Q: The target is a RidA family protein from Gammaproteobacteria.

Target sequence: MQKDIISTDKAPQAIGTYSQAISVMGGTTVYLSGQIPLIPETMEMVEGDISTQIHQVFKNLTAVCEAADGDLNNIVKLNIFLTDLGHFPIVNTIMAQYFAQPYPARAAVGVKELPKAAQVEMDAVFVK

Starting minibinder: GLSEEEEAPLERFARMFAELSQAEKLEYIAYYEELRADPDMEPPFPGMSFDEFIAFMKREAGV

Backbone model:
Amino acid sequence: MQKDIISTDKAPQAIGTYSQAISVMGGTTVYLSGQIPLIPETMEMVEGDISTQIHQVFKNLTAVCEAADGDLNNIVKLNIFLTDLGHFPIVNTIMAQYFAQPYPARAAVGVKELPKAAQVEMDAVFVK
Amino acid sequence: GLSEEEEAPLERFARMFAELSQAEKLEYIAYYEELRADPDMEPPFPGMSFDEFIAFMKREAGV
């Protein structure tokens, strides 16, 4: 498997925890279903604010990545769904705690609501 | 000092933060200064208060 960063000065520069694009040749592609901040043992929403919920989502994604014999750095595309885009800087701060460069390609969008009244959901594409 | 787990997340954040422009660093600081005033909000680093995190960013930004 070969993974490369694609960047160009002819598009807005990537700043923070994402890359303009990632190319991948070979490997196994794994599509990760969306994770909301459920605690795996109880299937209840983690109690706390948006920061607590984002941490739980990354913990859940980490567990799925490990089951696929990899880690979060195998994620090449991350989609972030928030019920309040005002929380986007918090996503950047916490994502920087879990990911090292090169960062995945990424999109973030605001949505009306998420399952179980979650404030955040993320899905991803993983390659190893 | 911090545990091995806590040091690694902070080092990763610091690496990202160092790549930000001065204006972007100041925007992060201002965002969290405003967030600290909200009693319903929790700091984004487990084991670090808002005051500690803001002080860290100010030191890294030279302010």
């Amino acid at each position: 498997m070969q993974k490369d960063i694609i960047s160009t000065d002819k598009a807005p520069q990537a700043i923070g925890t994402y890359s303009q694009a990632i190319s991948v040749m070979g490997g196994t592609t794994v599509y990760l279903s969306g994770q909301i901040p459920l605690i795996p043992e109880t299937m209840e929403m983690v109690e706390g604010d948006i920061s607590t919920q984002i941490h739980q989502v990354f913990k859940n994604l980490t567990a799925v990545c490990e089951a696929a014999d990899g880690d979060l750095n195998n994620i090449v595309k991350l989609n972030i769904f928030l019920t309040d885009l005002g929380h986007f800087p918090i996503v950047n701060t916490i994502m920087a705690q879990y990911f090292a460069q090169p960062y995945p390609a990424r999109a973030a969008v605001g949505v009306k609501e998420l399952p179980k009244a979650a404030q955040v959901e993320m899905d991803a594409v993983f390659v190893k | 000092g911090l545990s091995e787990e806590e040091e690694a997340p902070l080092e990763r954040f610091a690496r990202m933060f160092a790549e930000l422009s001065q204006a972007e660093k100041l925007e992060y600081i201002a965002y969290y200064e405003e967030l600290r005033a909200d009693p319903d909000m929790e700091p984004p680093f487990p084991g670090m208060s808002f005051d500690e995190f803001i002080a860290f960013m100010k030191r890294e930004a030279g302010v």

A: The structures and binding effects here are all model predictions, so experiments might show something different.

Q: I'm thinking about M16W for the binder, whose M16 in helix 1 rests against target G16 and A96. Is it worth it?

A: Probably, yes. A gain in binding is predicted, and this variant becomes the parent. W16 keeps those contacts and adds target T17, N92 and Y103, while binder Y28 now meets target P89 and N92. The broad indole ring likely covers surface that methionine leaves open.

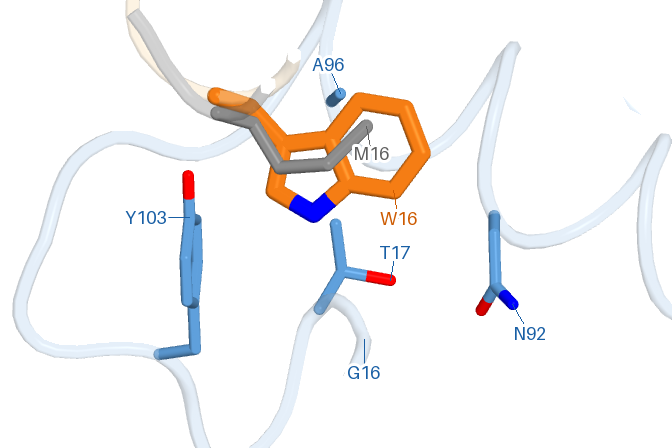
M16W, with the old side chain gray, the new one orange, and target G16, T17, N92, A96 and Y103 blue. In every panel, a dashed line is a polar contact in that particular model; the discussion ignores those that don't recur across predictions.

Q: Binder Y31, in helix 2, hydrogen-bonds to the target's G86 backbone and lies against P89 and I90; loop residue F45 touches target Q97. Is Y31E+F45Y neutral for binding?

A: No, it's predicted to be very detrimental, and no reliable bound structure emerges. A charge beside that nonpolar patch could be responsible, though this pair cannot separate the two substitutions.

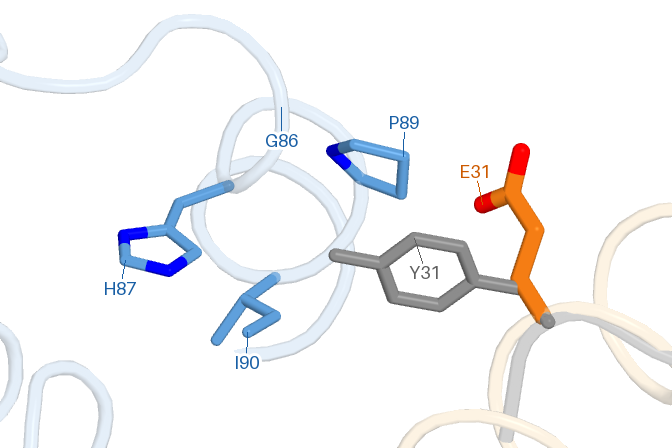
Y31E overlaid on the parent's pose, with target G86, H87, P89 and I90.

Q: Binder P46, in the loop, leans on target H55. Does binding survive P46E intact?

A: Yes, predicted binding is about the same, and the parent stays. E46 keeps the contact and forms a salt bridge with target K59. Competition from water may leave that charge pair with little net value.

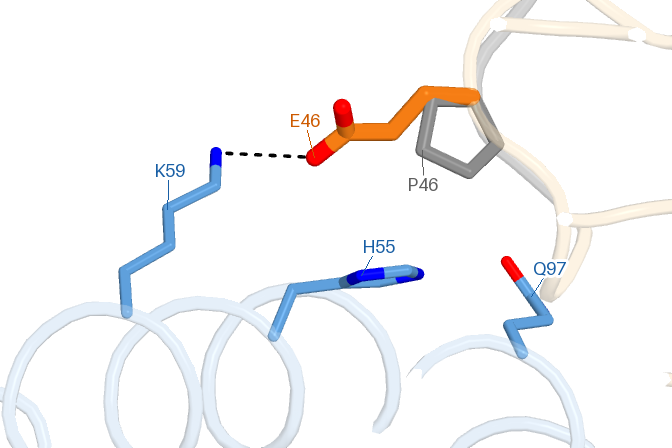
P46E beside target H55, K59 and Q97.

Q: Is the binder predicted to bind better or worse after R12I+P43V+P46R? Its R12, in helix 1, packs against target Q97 and hydrogen-bonds to that residue's backbone. P43 grazes target S51, and P46 meets target H55.

A: Much worse, the prediction suggests, with no convincing placement on the target. Isoleucine's side chain cannot hydrogen-bond, and removing two prolines may loosen the loop; either could matter.

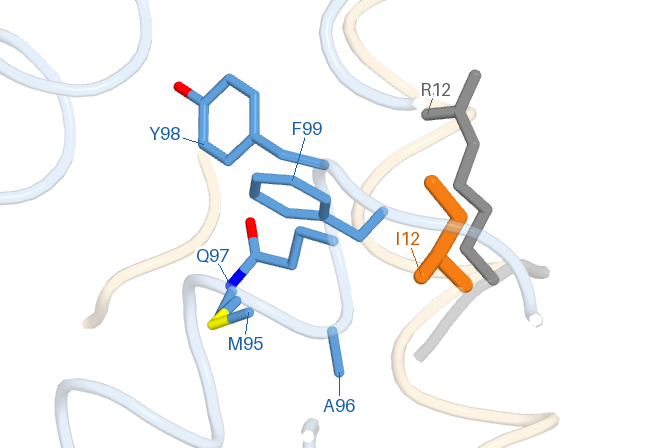
R12I overlaid on the parent's pose, near target A96, Q97 and Y98.

Q: Identify the impact of L35I+D40S on predicted binding strength. Binder L35, in helix 2, contacts target I90, while D40 in the loop skims target D49.

A: Predicted strength is essentially unaffected, so the parent stays. I35 has no lasting target contact, and S40 remains marginal. The leucine's packing therefore seems dispensable.

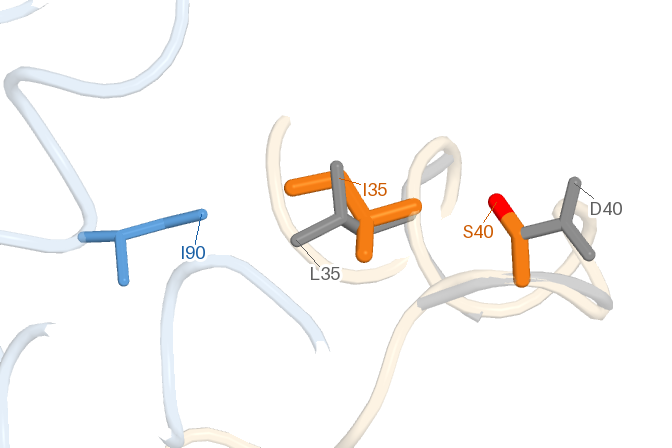
L35I+D40S with target I90.

Q: Is R12Q+L35Y+M41L worth making? Binder R12 holds target Q97, L35 meets target I90, and the loop's M41 brushes target D49, I50 and I90.

A: Probably not; binding is predicted to fall sharply. Yet Q12 keeps the backbone hydrogen bond and touches target A100, Y35 retains target I90 and hydrogen-bonds to D49, and L41 packs against that same aspartate. These contacts don't explain the loss.

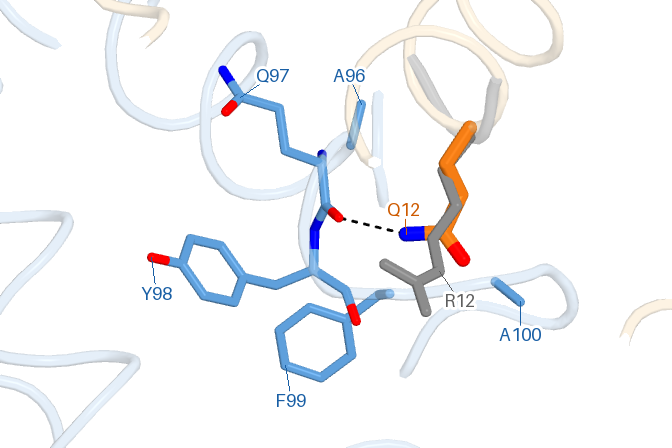
R12Q with target A96, Q97 and A100.

Q: Is Y31S+Y32F+E42Y a neutral change? Binder Y31 engages target G86, P89 and I90, and Y32 touches target I90 and hydrogen-bonds to T93. The loop's E42 hydrogen-bonds to target T52 and, through its own backbone, to D49 and S51.

A: No, it's expected to be highly detrimental, and the binding arrangement becomes uncertain. Serine loses a ring, phenylalanine loses a hydroxyl and tyrosine adds bulk to the loop, so several causes are plausible.

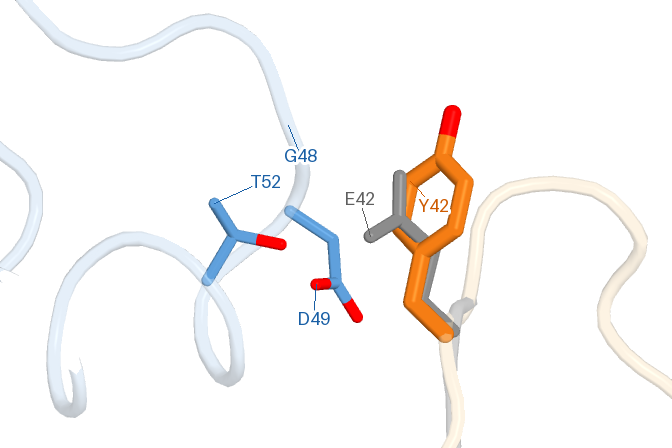
E42Y overlaid on the parent's pose, with target G48, D49 and T52.

Q: Does binding survive R12A+E24Q intact? Binder R12 bonds to target Q97, while E24 in helix 2 hardly reaches target I15.

A: No, it weakens greatly in the prediction. Q24 settles against target I15, but A12 only grazes target A96 and Q97, and binder F13 loses its backbone hydrogen bond with target A96. Shortening the arginine may unseat helix 1, though its effect isn't isolated.

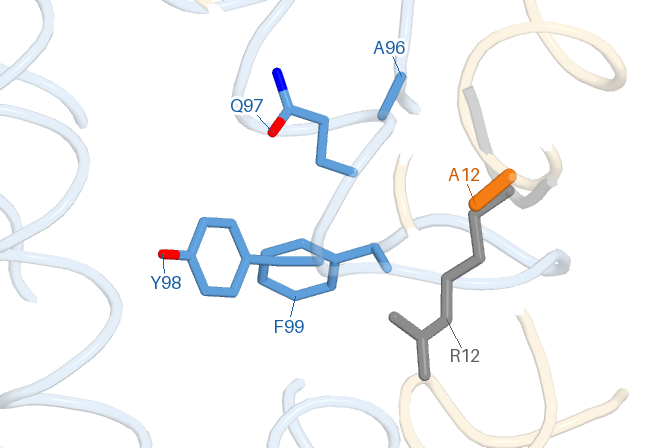
R12A with target A96, Q97, Y98 and F99.

Q: Would modelled binding be better or worse after Y31E alone, replacing the ring beside target G86, P89 and I90?

A: Far worse, by prediction, with no dependable bound structure. This substitution thus suffices for a large loss without F45Y. Glutamate probably sacrifices the ring's packing while bringing a charge against nonpolar side chains.

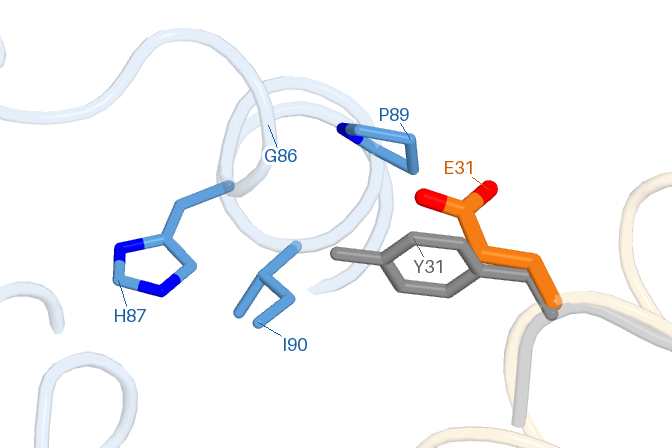
Y31E superimposed on the parent's pose, near target G86, H87, P89 and I90.

Q: Binder E42 hydrogen-bonds to target D49, S51 and T52, but sits close to D49's like charge. What is the impact of E42A?

A: Computed binding strength is about unchanged, and the parent stays. A42 keeps only the backbone bond to target D49. Relief from repulsion may offset the lost bonds, or the side chain may simply matter little.

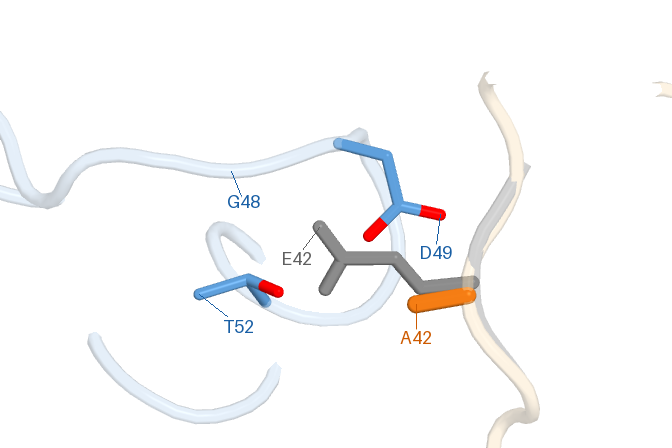
E42A with target G48, D49 and T52.

Q: I'm considering E7D+L35F+P46L. Binder E7, in helix 1, has no regular target partner; L35 touches target I90 and P46 target H55. Worth it?

A: Probably not; a drop in binding is predicted. D7 stays out of the interface, and F35 and L46 keep their predecessors' partners, so the contacts offer no clear cause.

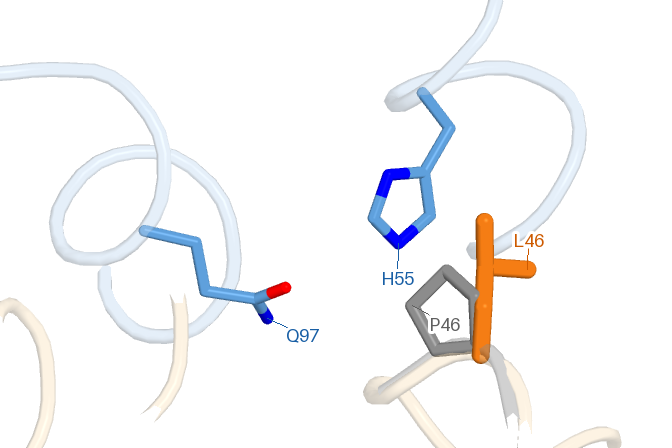
P46L with target H55 and Q97.

Q: Is Y31I neutral for binding? The tyrosine bonds to the target's G86 backbone and covers P89 and I90.

A: No, it's predicted to be detrimental. Of those partners, I31 keeps only P89, and binder Y32 also loses target I90. Nonpolar character alone seems insufficient without tyrosine's reach and hydroxyl.

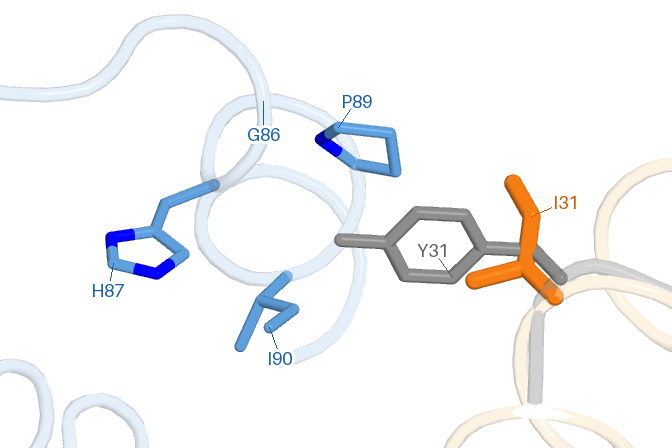
Y31I with target G86, H87, P89 and I90.

Q: Binder W16 spans target G16, T17, N92, A96 and Y103, and nearby E19 just brushes target Q101. Does binding survive W16Y+E19H intact?

A: No, it's expected to weaken. Y16 misses target N92, H19 makes no stable contact, and binder Y28 leaves target P89. The smaller ring might contribute, but so might the histidine.

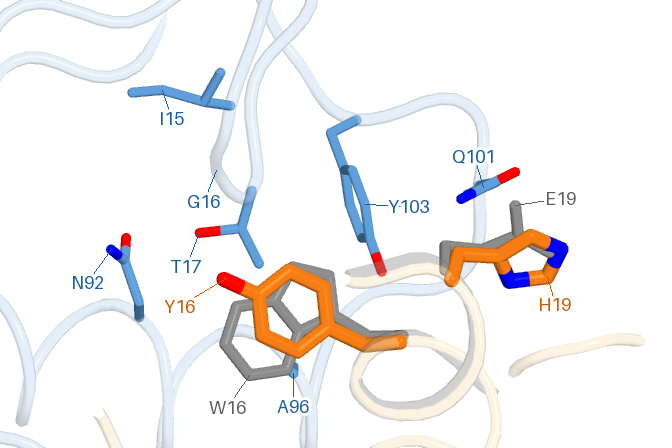
W16Y+E19H with target G16, T17, N92, A96, Q101 and Y103.

Q: Would the binder be expected to fare better or worse with P9M+W16Y+M41A? Its P9, in helix 1, touches target Q97; W16 covers the patch around target A96; M41 skims target D49, I50 and I90.

A: Better, according to the prediction, and this becomes the parent. M9 reaches target Y98 as well as Q97, Y16 again lacks target N92, and A41 only grazes target D49. Since W16Y also appears in a losing variant, the gain plausibly comes from elsewhere. Methionine may add packing and suit the helix better than proline, but M41A could contribute too.

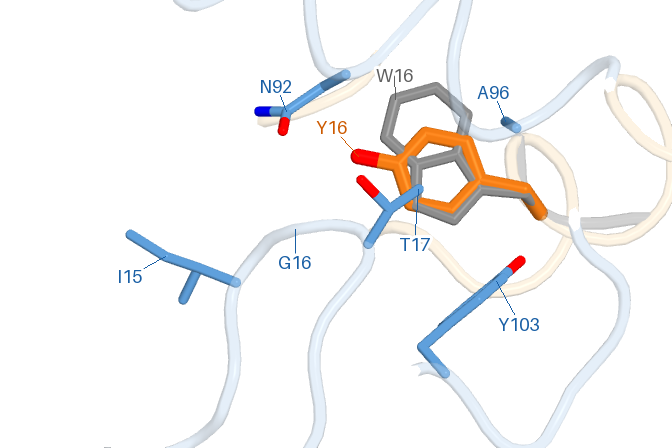
W16Y with target G16, T17, N92, A96 and Y103.

Q: Identify the impact of Y16L on this parent, whose Y16 lies against target G16, T17, A96 and Y103.

A: Predicted binding strength decreases steeply. L16 retains only target G16 and T17. Despite new contacts elsewhere, binder M9 loses target Y98, and F13 its backbone bond with target A96. Leucine seems too small to bridge the patch as an aromatic ring does.

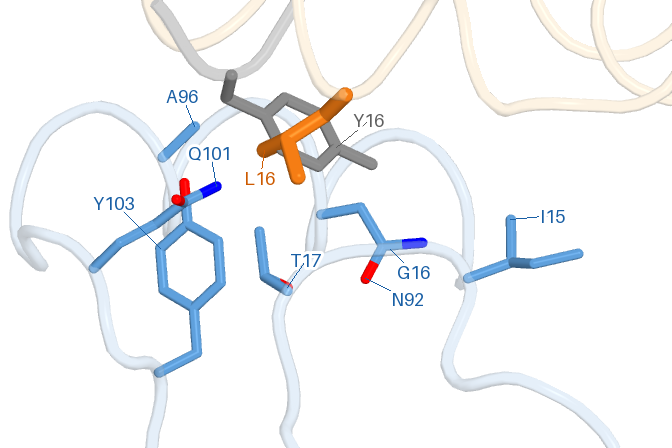
Y16L with target G16, T17, A96 and Y103.

Q: Binder A41 scarcely reaches target D49. Is A41F worth it?

A: Not for binding; no real change is expected, so the parent stays. F41 nestles against target I50, H87 and I90, but binder E42 loses its contacts with target G48 and S51. The loop may be trading one interaction for another.

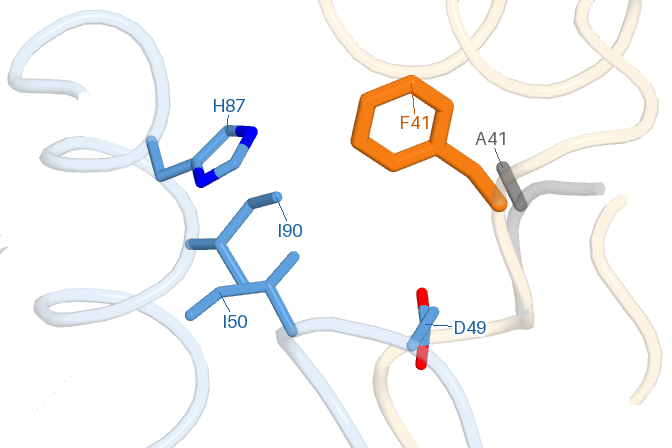
A41F with target D49, I50, H87 and I90.

Q: Is Y16V+Y31H neutral? Binder Y16 covers target G16, T17, A96 and Y103, and Y31 engages target G86, P89 and I90.

A: No, it's predicted to be severely detrimental, leaving no trustworthy complex. Shrinking both side chains probably weakens two separate anchors, although their shares are unknown.

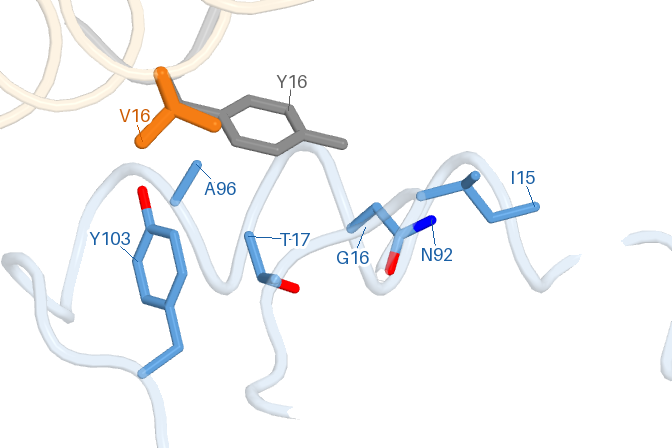
Y16V overlaid on the parent's pose, with target G16, T17, A96 and Y103.

Q: Binder F53, in helix 3, rests on target T93. Does binding survive F53M intact?

A: Yes, essentially intact in the model, and the parent is retained. M53 has no persistent target contact, but binder F45 now meets target T93, which may compensate.

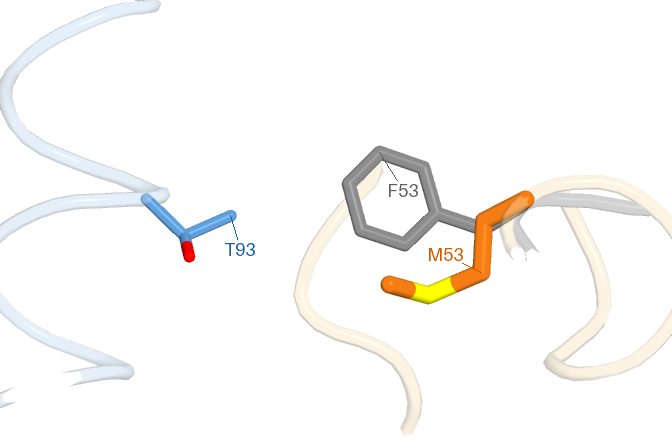
F53M with target T93.

Q: Would predicted binding be better or worse after Y16W+P46Q? Binder Y16 touches target G16, T17, A96 and Y103, and P46 touches target H55.

A: Better, as modelled, and both substitutions are kept. W16 gains target N92 while giving up G16, and Q46 stays against target H55. A benefit from the larger ring would fit the M16W result, though glutamine's part isn't separated.

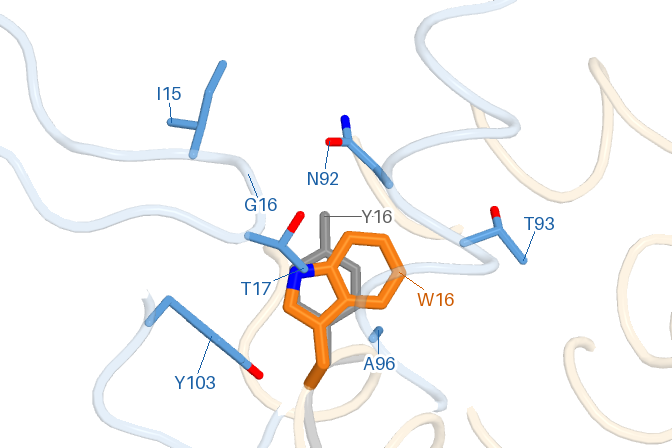
Y16W with target G16, T17, N92, A96 and Y103.

Q: Which design is best overall?

A: The one carrying P9M+M16W+M41A+P46Q. It is predicted to bind far better than the start, with a confidently modelled interface.

Its sequence: GLSEEEEAMLERFARWFAELSQAEKLEYIAYYEELRADPDAEPPFQGMSFDEFIAFMKREAGV

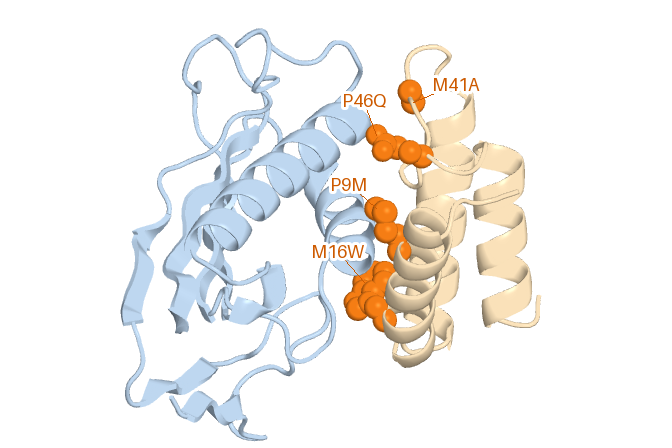
The final complex, with the target pale blue, the binder pale orange and side chains that differ from the start as orange spheres.

Q: What does this target want from a binder?

A: The predictions favor two aromatic anchors. Binder position 16 suits a large ring, probably tryptophan best, against target T17, N92, A96 and Y103. Position 31 suits tyrosine, which covers target P89 and I90 while bonding to the G86 backbone. On less direct evidence, they favor arginine at binder position 12 beside target Q97, and methionine at 9 reaching target Y98.

Binder positions 35, 41, 42, 46 and 53 tolerate some substitutions, though an extra salt bridge or more packing from the loop brings no predicted gain. Aromatic residues at 35 appear only in losing combinations, which warrants caution. The clearest things to avoid are a smaller aliphatic side chain at 16 and any loss of the tyrosine at 31, especially to a negative charge.